# Fitting a nanobody to a UPF0033 domain

This site on a UPF0033 domain-containing protein from the Terrabacteria group poses a mixed chemical problem. Methionine, leucine and proline side chains offer greasy surface to cover, but they lie among charged and amide groups that need water or polar partners.

Target sequence: MAEVDVRGFSCPVPLMRTKKALESDPEKITVLVDSGTAKANVVNLLKDSSYQVTVEETAEGWTITGTKS

Starting nanobody: EVQLLESGGGEVQPGGSLRLSCAASGFTISNYFMSWYRQAPGKQREWVSIIFSGGSTFYAESVKGRFTISRDNAKNTLYLQMSSLRAEDTAVYYCARAEVGDPGSGDDVITYWGQGTLVTVKP

Structure prediction before any mutation:
Amino acid sequence: MAEVDVRGFSCPVPLMRTKKALESDPEKITVLVDSGTAKANVVNLLKDSSYQVTVEETAEGWTITGTKS
Amino acid sequence: EVQLLESGGGEVQPGGSLRLSCAASGFTISNYFMSWYRQAPGKQREWVSIIFSGGSTFYAESVKGRFTISRDNAKNTLYLQMSSLRAEDTAVYYCARAEVGDPGSGDDVITYWGQGTLVTVKP
Repeated sequence: MAEVDVRGFSCPVPLMRTKKALESDPEKITVLVDSGTAKANVVNLLKDSSYQVTVEETAEGWTITGTKS
Repeated sequence: EVQLLESGGGEVQPGGSLRLSCAASGFTISNYFMSWYRQAPGKQREWVSIIFSGGSTFYAESVKGRFTISRDNAKNTLYLQMSSLRAEDTAVYYCARAEVGDPGSGDDVITYWGQGTLVTVKP
């Protein structure tokens, strides 16, 4: 399991840190974002990496969860 | 020595197109995250697009569908194809190299910048 908290960072930092975390090939990855641009790009990155993606809206932004199918 | 030299800027009418180039030396661009940023007069520099070392591309919402980042690894050159240009796209455009530091590093992103190339979209 990997967790990536990128709230407070501008793109492209959320993407770059998420891509780095994916190099360990985790069974589950959780990414915390606070902008719509970061949410959309991270969701696309996880889907392109063959993860099933769920998104939960929170008071601070979004929690994006990727799990291997 | 790492150098990034942008070119291809100029004046264009609204709805027009330009292709920006960034000639890189001192490193191989396909081993890094490469990105474009821009800075309009009186504003902070903002991210435009990134291409990953593996070739995946991502865009800021304001340019998605209009701009395309690409590279030619044989020429060690990064490109930004801009189309459907608008007045708000007027800015100095910068090529950048970035990398993520090792886990536990205090410096997760190292960025080298070019000198910039000016794009002016006439009213």

Every structure and binding outcome here came from computation, not experiment. Numbering runs sequentially along each chain rather than following an antibody scheme. Target residues are labelled as such, and all others belong to the binder, whose three variable loops are CDR1, CDR2 and CDR3. Each trial edited the working design, meaning the best so far.

## 1. Phe52→Ser and Tyr59→Gln

In CDR2, Phe52 lay against target Leu15, Lys19 and Leu45, while Tyr59 made a backbone hydrogen bond with target Asn41. Predicted binding was much weaker. Ser52 had no lasting contact and Gln59 only grazed the asparagine. Losing the phenyl ring probably uncovered hydrophobic surface, though either edit could have contributed.

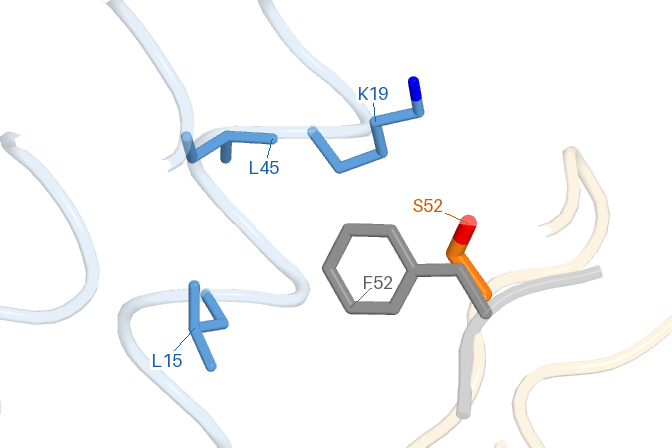
Phe52→Ser is shown with the old side chain gray, the new one orange, and target Leu15, Lys19 and Leu45 blue. Dashes in these pictures mark polar contacts in a single prediction; some don't hold up in repeat predictions, and the text doesn't count them.

## 2. Phe58→Tyr and Val100→Leu

Phe58 in CDR2 covered target Leu15, Asn41, Asn44 and Leu45, and Val100 in CDR3 touched target Met16. The pair gave stronger predicted binding and was carried forward. Tyr58 kept the ring's contacts and added a hydrogen bond to target Asp48, while the longer Leu100 reached target Met16, Arg17 and Lys20. Both plausibly helped by extending an existing fit.

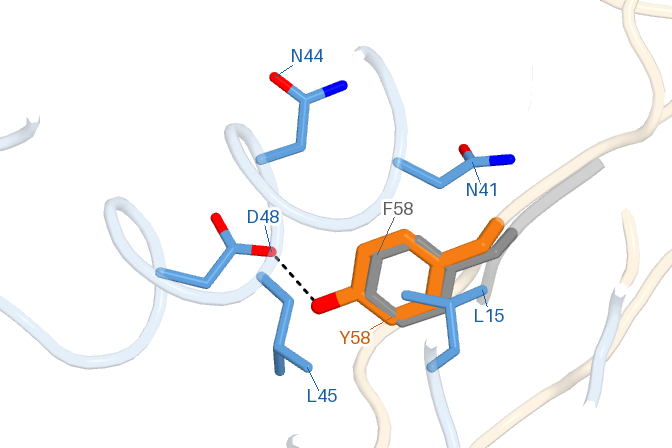
Phe58→Tyr is shown with target Leu15, Asn41, Asn44, Leu45 and Asp48.

## 3. Phe52→Gln and Asp107→Phe

Phe52 spanned target Leu15, Lys19 and Leu45, whereas Asp107 in CDR3 had no regular partner. Predicted binding came out weaker. Gln52 retained only the lysine, and Phe107 found nothing to hold, although Asp108 now met target Phe9. A polar amide was probably a poor cover for the leucines.

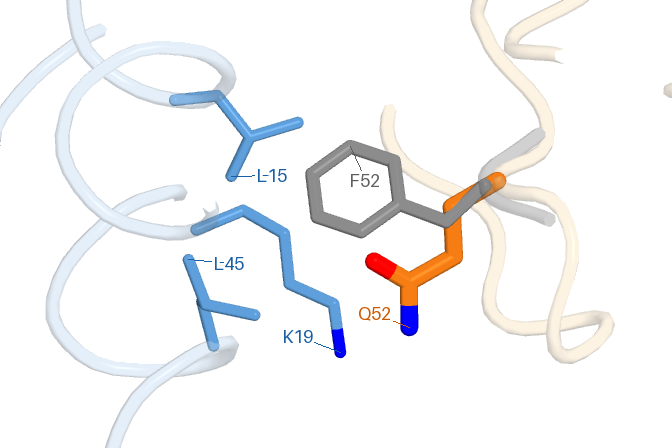
Phe52→Gln appears beside target Leu15, Lys19 and Leu45.

## 4. Tyr58→Pro and Asp107→Arg

Tyr58 combined broad packing with its bond to target Asp48, and Asp107 was unengaged. Binding was predicted to be weaker. Pro58 touched only target Leu15 and Asn41, and Arg107 stayed free. New contacts elsewhere, including a Ser56 hydrogen bond to target Asp48, apparently could not replace the aromatic ring.

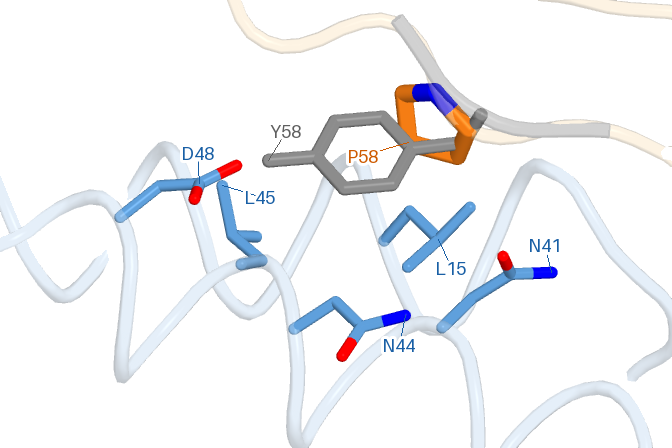
Target Leu15, Asn41, Asn44, Leu45 and Asp48 accompany Tyr58→Pro.

## 5. Ile50→Trp and Leu100→Phe

Ile50 in CDR2 rested on target Pro12 and Met16, and Leu100 on target Met16, Arg17 and Lys20. Predicted binding became far weaker. The binder could not be placed reliably, so its contacts were unknown. Crowding by the larger rings is one possible cause.

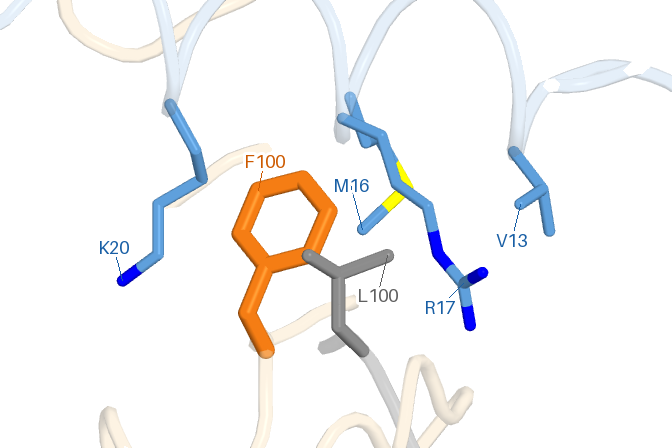
Leu100→Phe is overlaid on the earlier pose with target Val13, Met16, Arg17 and Lys20.

## 6. Gly101→Glu and Asp108→Val

Neither CDR3 residue consistently touched the target, although Asp108 had paired with target Arg17 in the starting design. Predicted binding was essentially unchanged, and the working design stood. Val108 settled against target Val13 and Met16, while Glu101 had no partner. The contacts did not explain why this extra packing brought no net gain.

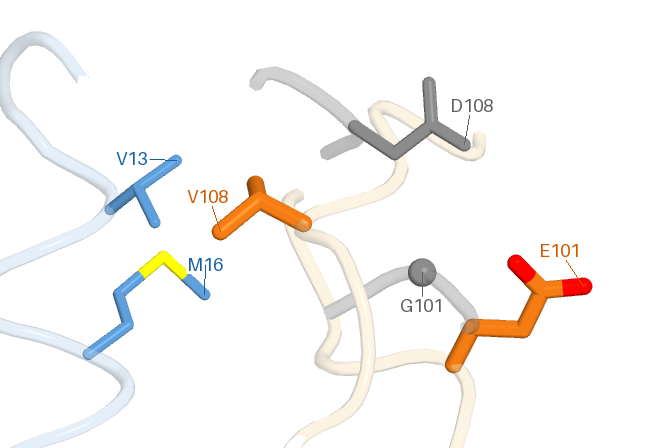
Asp108→Val and Gly101→Glu appear with target Val13 and Met16, the old binder overlaid on the new pose.

## 7. Gly106→Met and Val109→Glu

Within CDR3, Gly106 lacked a stable contact and Val109 touched target Val13 and Met16. Predicted binding held about level, so neither edit was kept. Met106 brushed target Arg17, and Glu109 formed a salt bridge with that arginine, keeping the target methionine but losing the valine. Gain and loss may have cancelled.

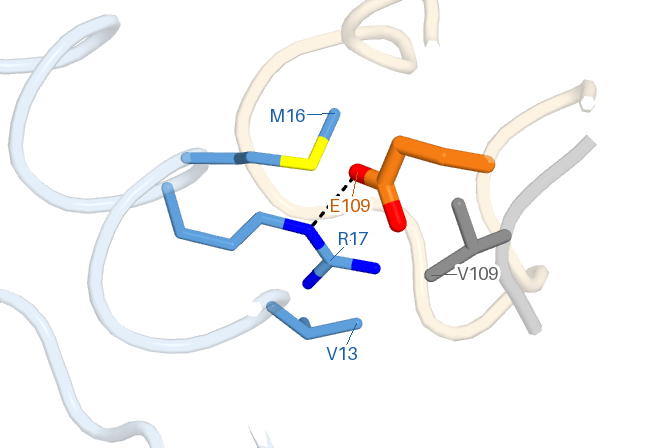
Val109→Glu is drawn with target Val13, Met16 and Arg17.

## 8. Tyr58→Trp and Leu100→Ile

Tyr58 bonded to target Asp48 and covered the nearby leucines and asparagines, while Leu100 met target Met16, Arg17 and Lys20. The result was weaker predicted binding. Ile100 kept the same partners, but Trp58 lost target Asn41 and Asp48. Tyr59's backbone bond and Phe52's contact with target Leu45 also disappeared, suggesting that the bulky indole disturbed CDR2.

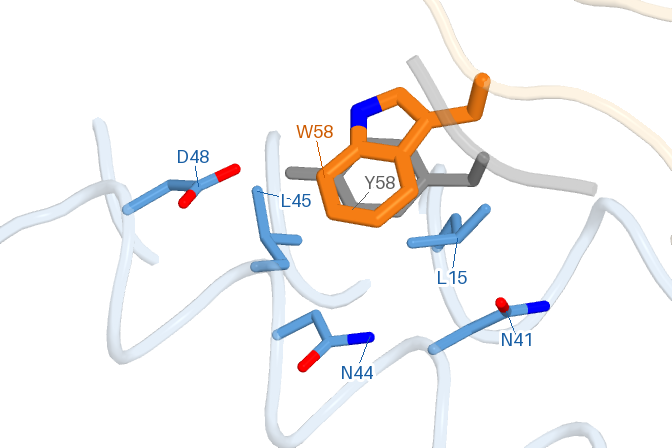
Tyr58→Trp appears with target Leu15, Asn41, Asn44, Leu45 and Asp48.

## 9. Tyr59→Ser and Gly106→Ile

Tyr59 held its backbone bond with target Asn41, and Gly106 was unengaged. With predicted binding about the same, the working design stayed. Ser59 preserved the bond, suggesting that it did not require a ring. Ile106 found no partner, while Asp107 gained a salt bridge to target Arg17.

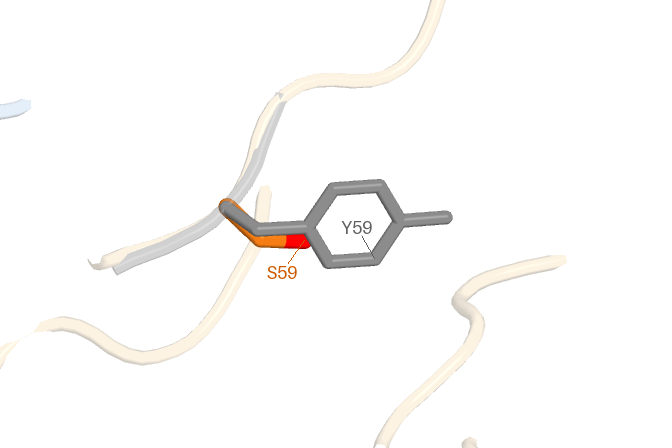
Tyr59→Ser is shown with no target residue near enough to draw.

## 10. Ile50→Phe and Tyr59→Phe

Ile50 sat against target Pro12 and Met16, and Tyr59 bonded to target Asn41. Much weaker predicted binding followed. Phe50 lost the proline, Phe59 only skimmed the asparagine, and Phe33 in CDR1 left target Met16, although Ser56 bonded to target Asp48. A ring at position 50 may have shifted the interface, but its effect was not isolated.

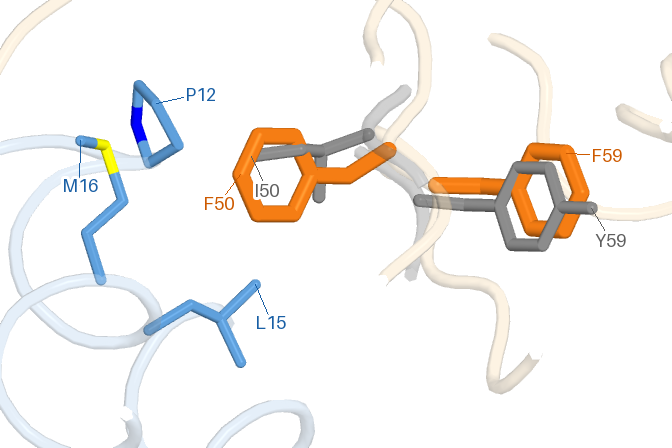
Ile50→Phe and Tyr59→Phe are shown with target Pro12, Leu15 and Met16.

## 11. Ser56→Asp and Asp107→Ile

Ser56 in CDR2 grazed target Asp48, and Asp107 had no lasting contact. Predicted binding hardly moved, and the edits were dropped. Asp56 put a negative charge near that target aspartate, and Ile107 stayed free. Leu100 lost target Lys20, while Asp108 gained target Phe9. Water may have screened the repulsion.

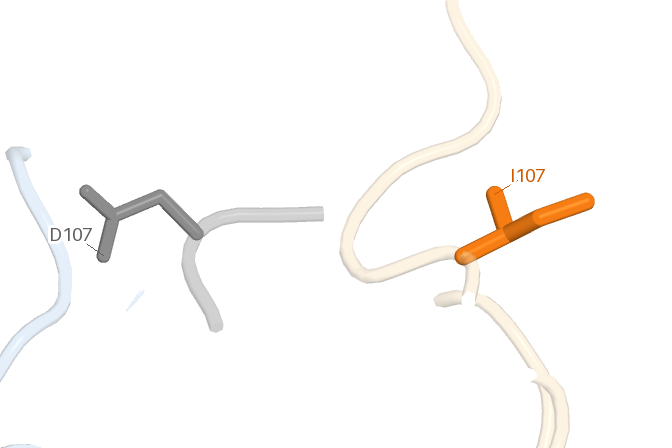
Asp107→Ile appears without nearby target residues, the old binder overlaid on the new pose.

## 12. Tyr58→Lys and Gly106→Tyr

Tyr58 lay across target Leu15, Asn41, Asn44 and Leu45 and bonded to target Asp48, while Gly106 had no partner. This variant's predicted binding was far weaker. No trustworthy arrangement emerged. Lysine could in principle pair with the aspartate, but probably could not reproduce the ring's packing.

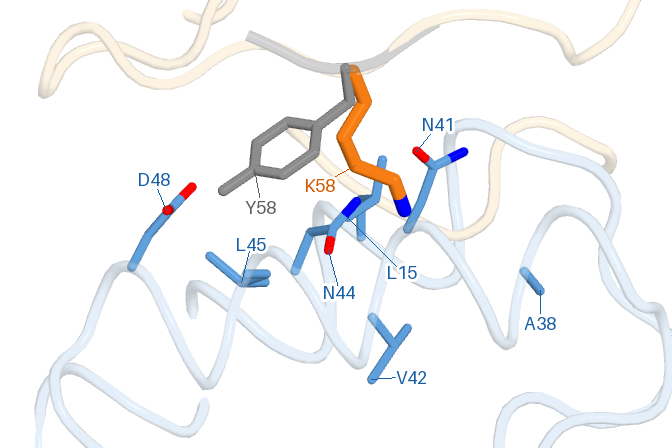
Tyr58→Lys is overlaid on the earlier pose near target Leu15, Asn41, Asn44, Leu45 and Asp48.

## 13. Ser56→Asn and Asp108→Gly

Ser56 only just reached target Asp48, and Asp108 made no dependable contact. Predicted binding was stronger, and both edits entered the working design. Asn56 hydrogen-bonded to target Asp48, while Gly108 lightly touched target Phe9, Val13 and Arg17. The amide's longer reach or glycine's backbone freedom could explain the gain.

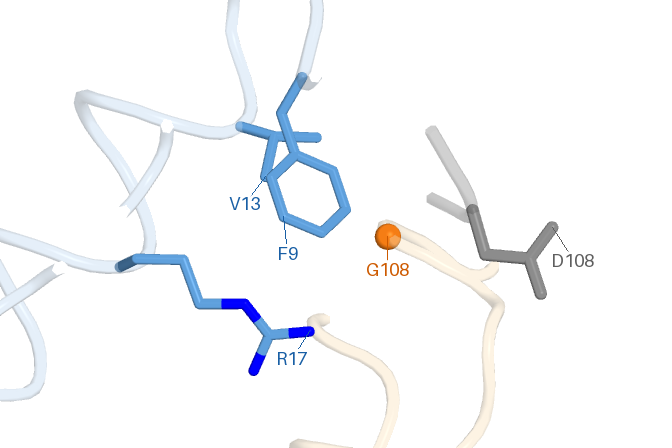
Asp108→Gly is drawn with target Phe9, Val13 and Arg17.

## 14. Phe52→Gln and Tyr58→His

Both original rings covered target Leu15 and Leu45, with Phe52 also meeting target Lys19, and Tyr58 target Asn44 and Asp48. The prediction was for much weaker binding. The binder's placement was too uncertain to assign contacts. Making both positions more polar probably removed too much hydrophobic cover.

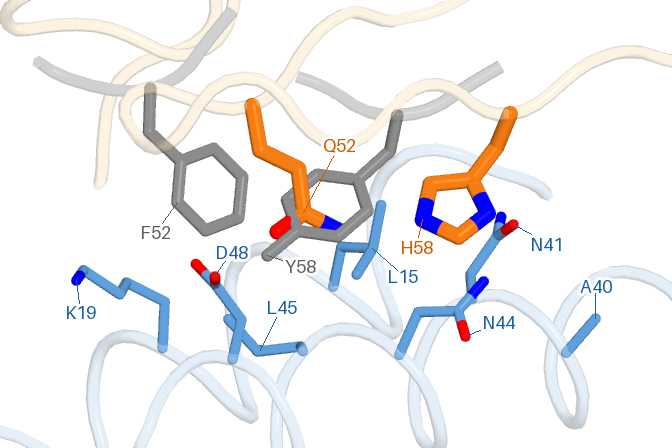
Tyr58→His and Phe52→Gln appear with target Leu15, Lys19, Asn44, Leu45 and Asp48.

## 15. Gly101→Trp and Val109→Trp

Gly101 by now made a backbone hydrogen bond with target Arg17, and Val109 rested on target Val13 and Met16. Predicted binding proved far weaker. With no reliable complex to inspect, overcrowding of CDR3 by the indoles remained only a guess.

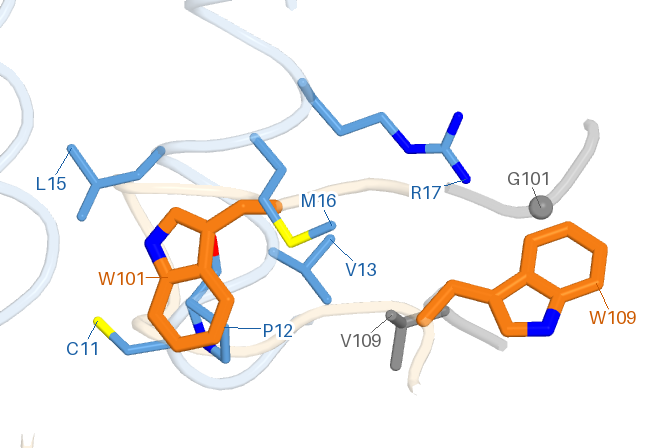
Val109→Trp and Gly101→Trp are overlaid on the earlier pose near target Pro12, Val13, Met16 and Arg17.

## 16. Ala98→Leu and Gly106→Asp

Ala98 in CDR3 touched target Met16, while Gly106 remained free. Stronger predicted binding made this the working design. Leu98 still met the methionine, Asp106 brushed target Phe9, and Asn56 lost its bond to target Asp48. Leucine may have buried the methionine more fully, though the contacts alone did not explain the gain.

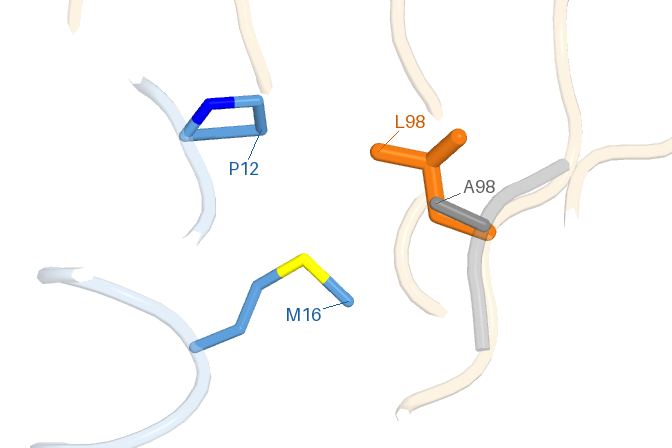
Ala98→Leu is shown beside target Pro12 and Met16.

## 17. Phe33→Glu and Leu98→Lys

Phe33 lay against target Met16 and Lys19, and Leu98 shared that methionine. Predicted binding turned weaker. Glu33 held no stable contact, Lys98 touched target Pro12 and Met16, and Phe52 exchanged target Leu45 for target Met16. Charged groups probably suited this greasy patch less well.

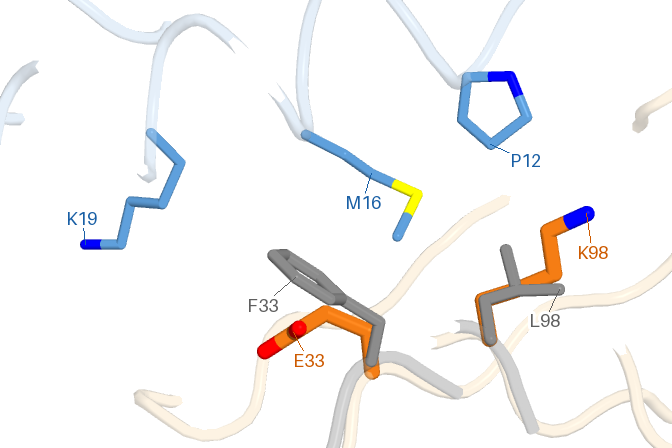
Leu98→Lys and Phe33→Glu appear with target Pro12, Met16 and Lys19.

## What this target wants from a binder

The best design came from trial 16 and carried Ser56→Asn, Phe58→Tyr, Ala98→Leu, Val100→Leu, Gly106→Asp and Asp108→Gly. Its interface was modelled confidently, with predicted binding far stronger than at the start.

Final nanobody: EVQLLESGGGEVQPGGSLRLSCAASGFTISNYFMSWYRQAPGKQREWVSIIFSGGNTYYAESVKGRFTISRDNAKNTLYLQMSSLRAEDTAVYYCARLELGDPGSDDGVITYWGQGTLVTVKP

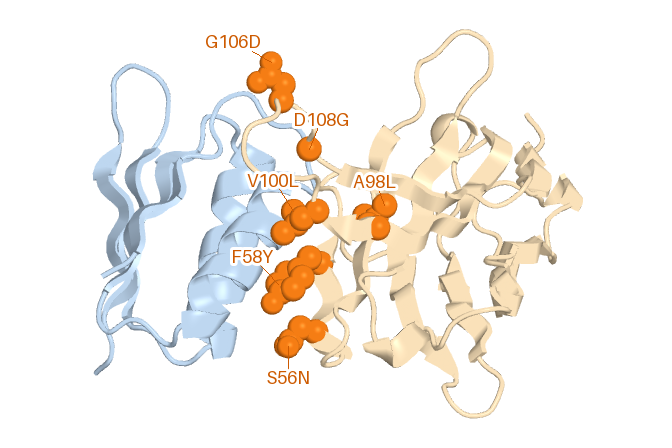
The whole complex shows the target pale blue, the binder pale orange, and side chains changed from the start as orange spheres.

The predictions favored hydrophobic cover for target Met16 from Phe33 and the aliphatic Ile50, Leu98, Leu100 and Val109, with framework Trp47 against target Cys11 and Pro12. Over target Leu15 and Leu45 they favored the rings of Phe52 and Tyr58, the latter also bonding to target Asp48. Position 59 supplied a backbone bond that survived with serine, and positions 106 to 108 accepted varied chemistry.

Because edits came in pairs, these individual preferences remain inferences. The predictions argued against aromatic bulk at 50, polar replacements at 52, proline, tryptophan, lysine or histidine at 58, paired tryptophans at 101 and 109, and paired charges at 33 and 98. They favored modest extensions that preserved the hydrophobic packing.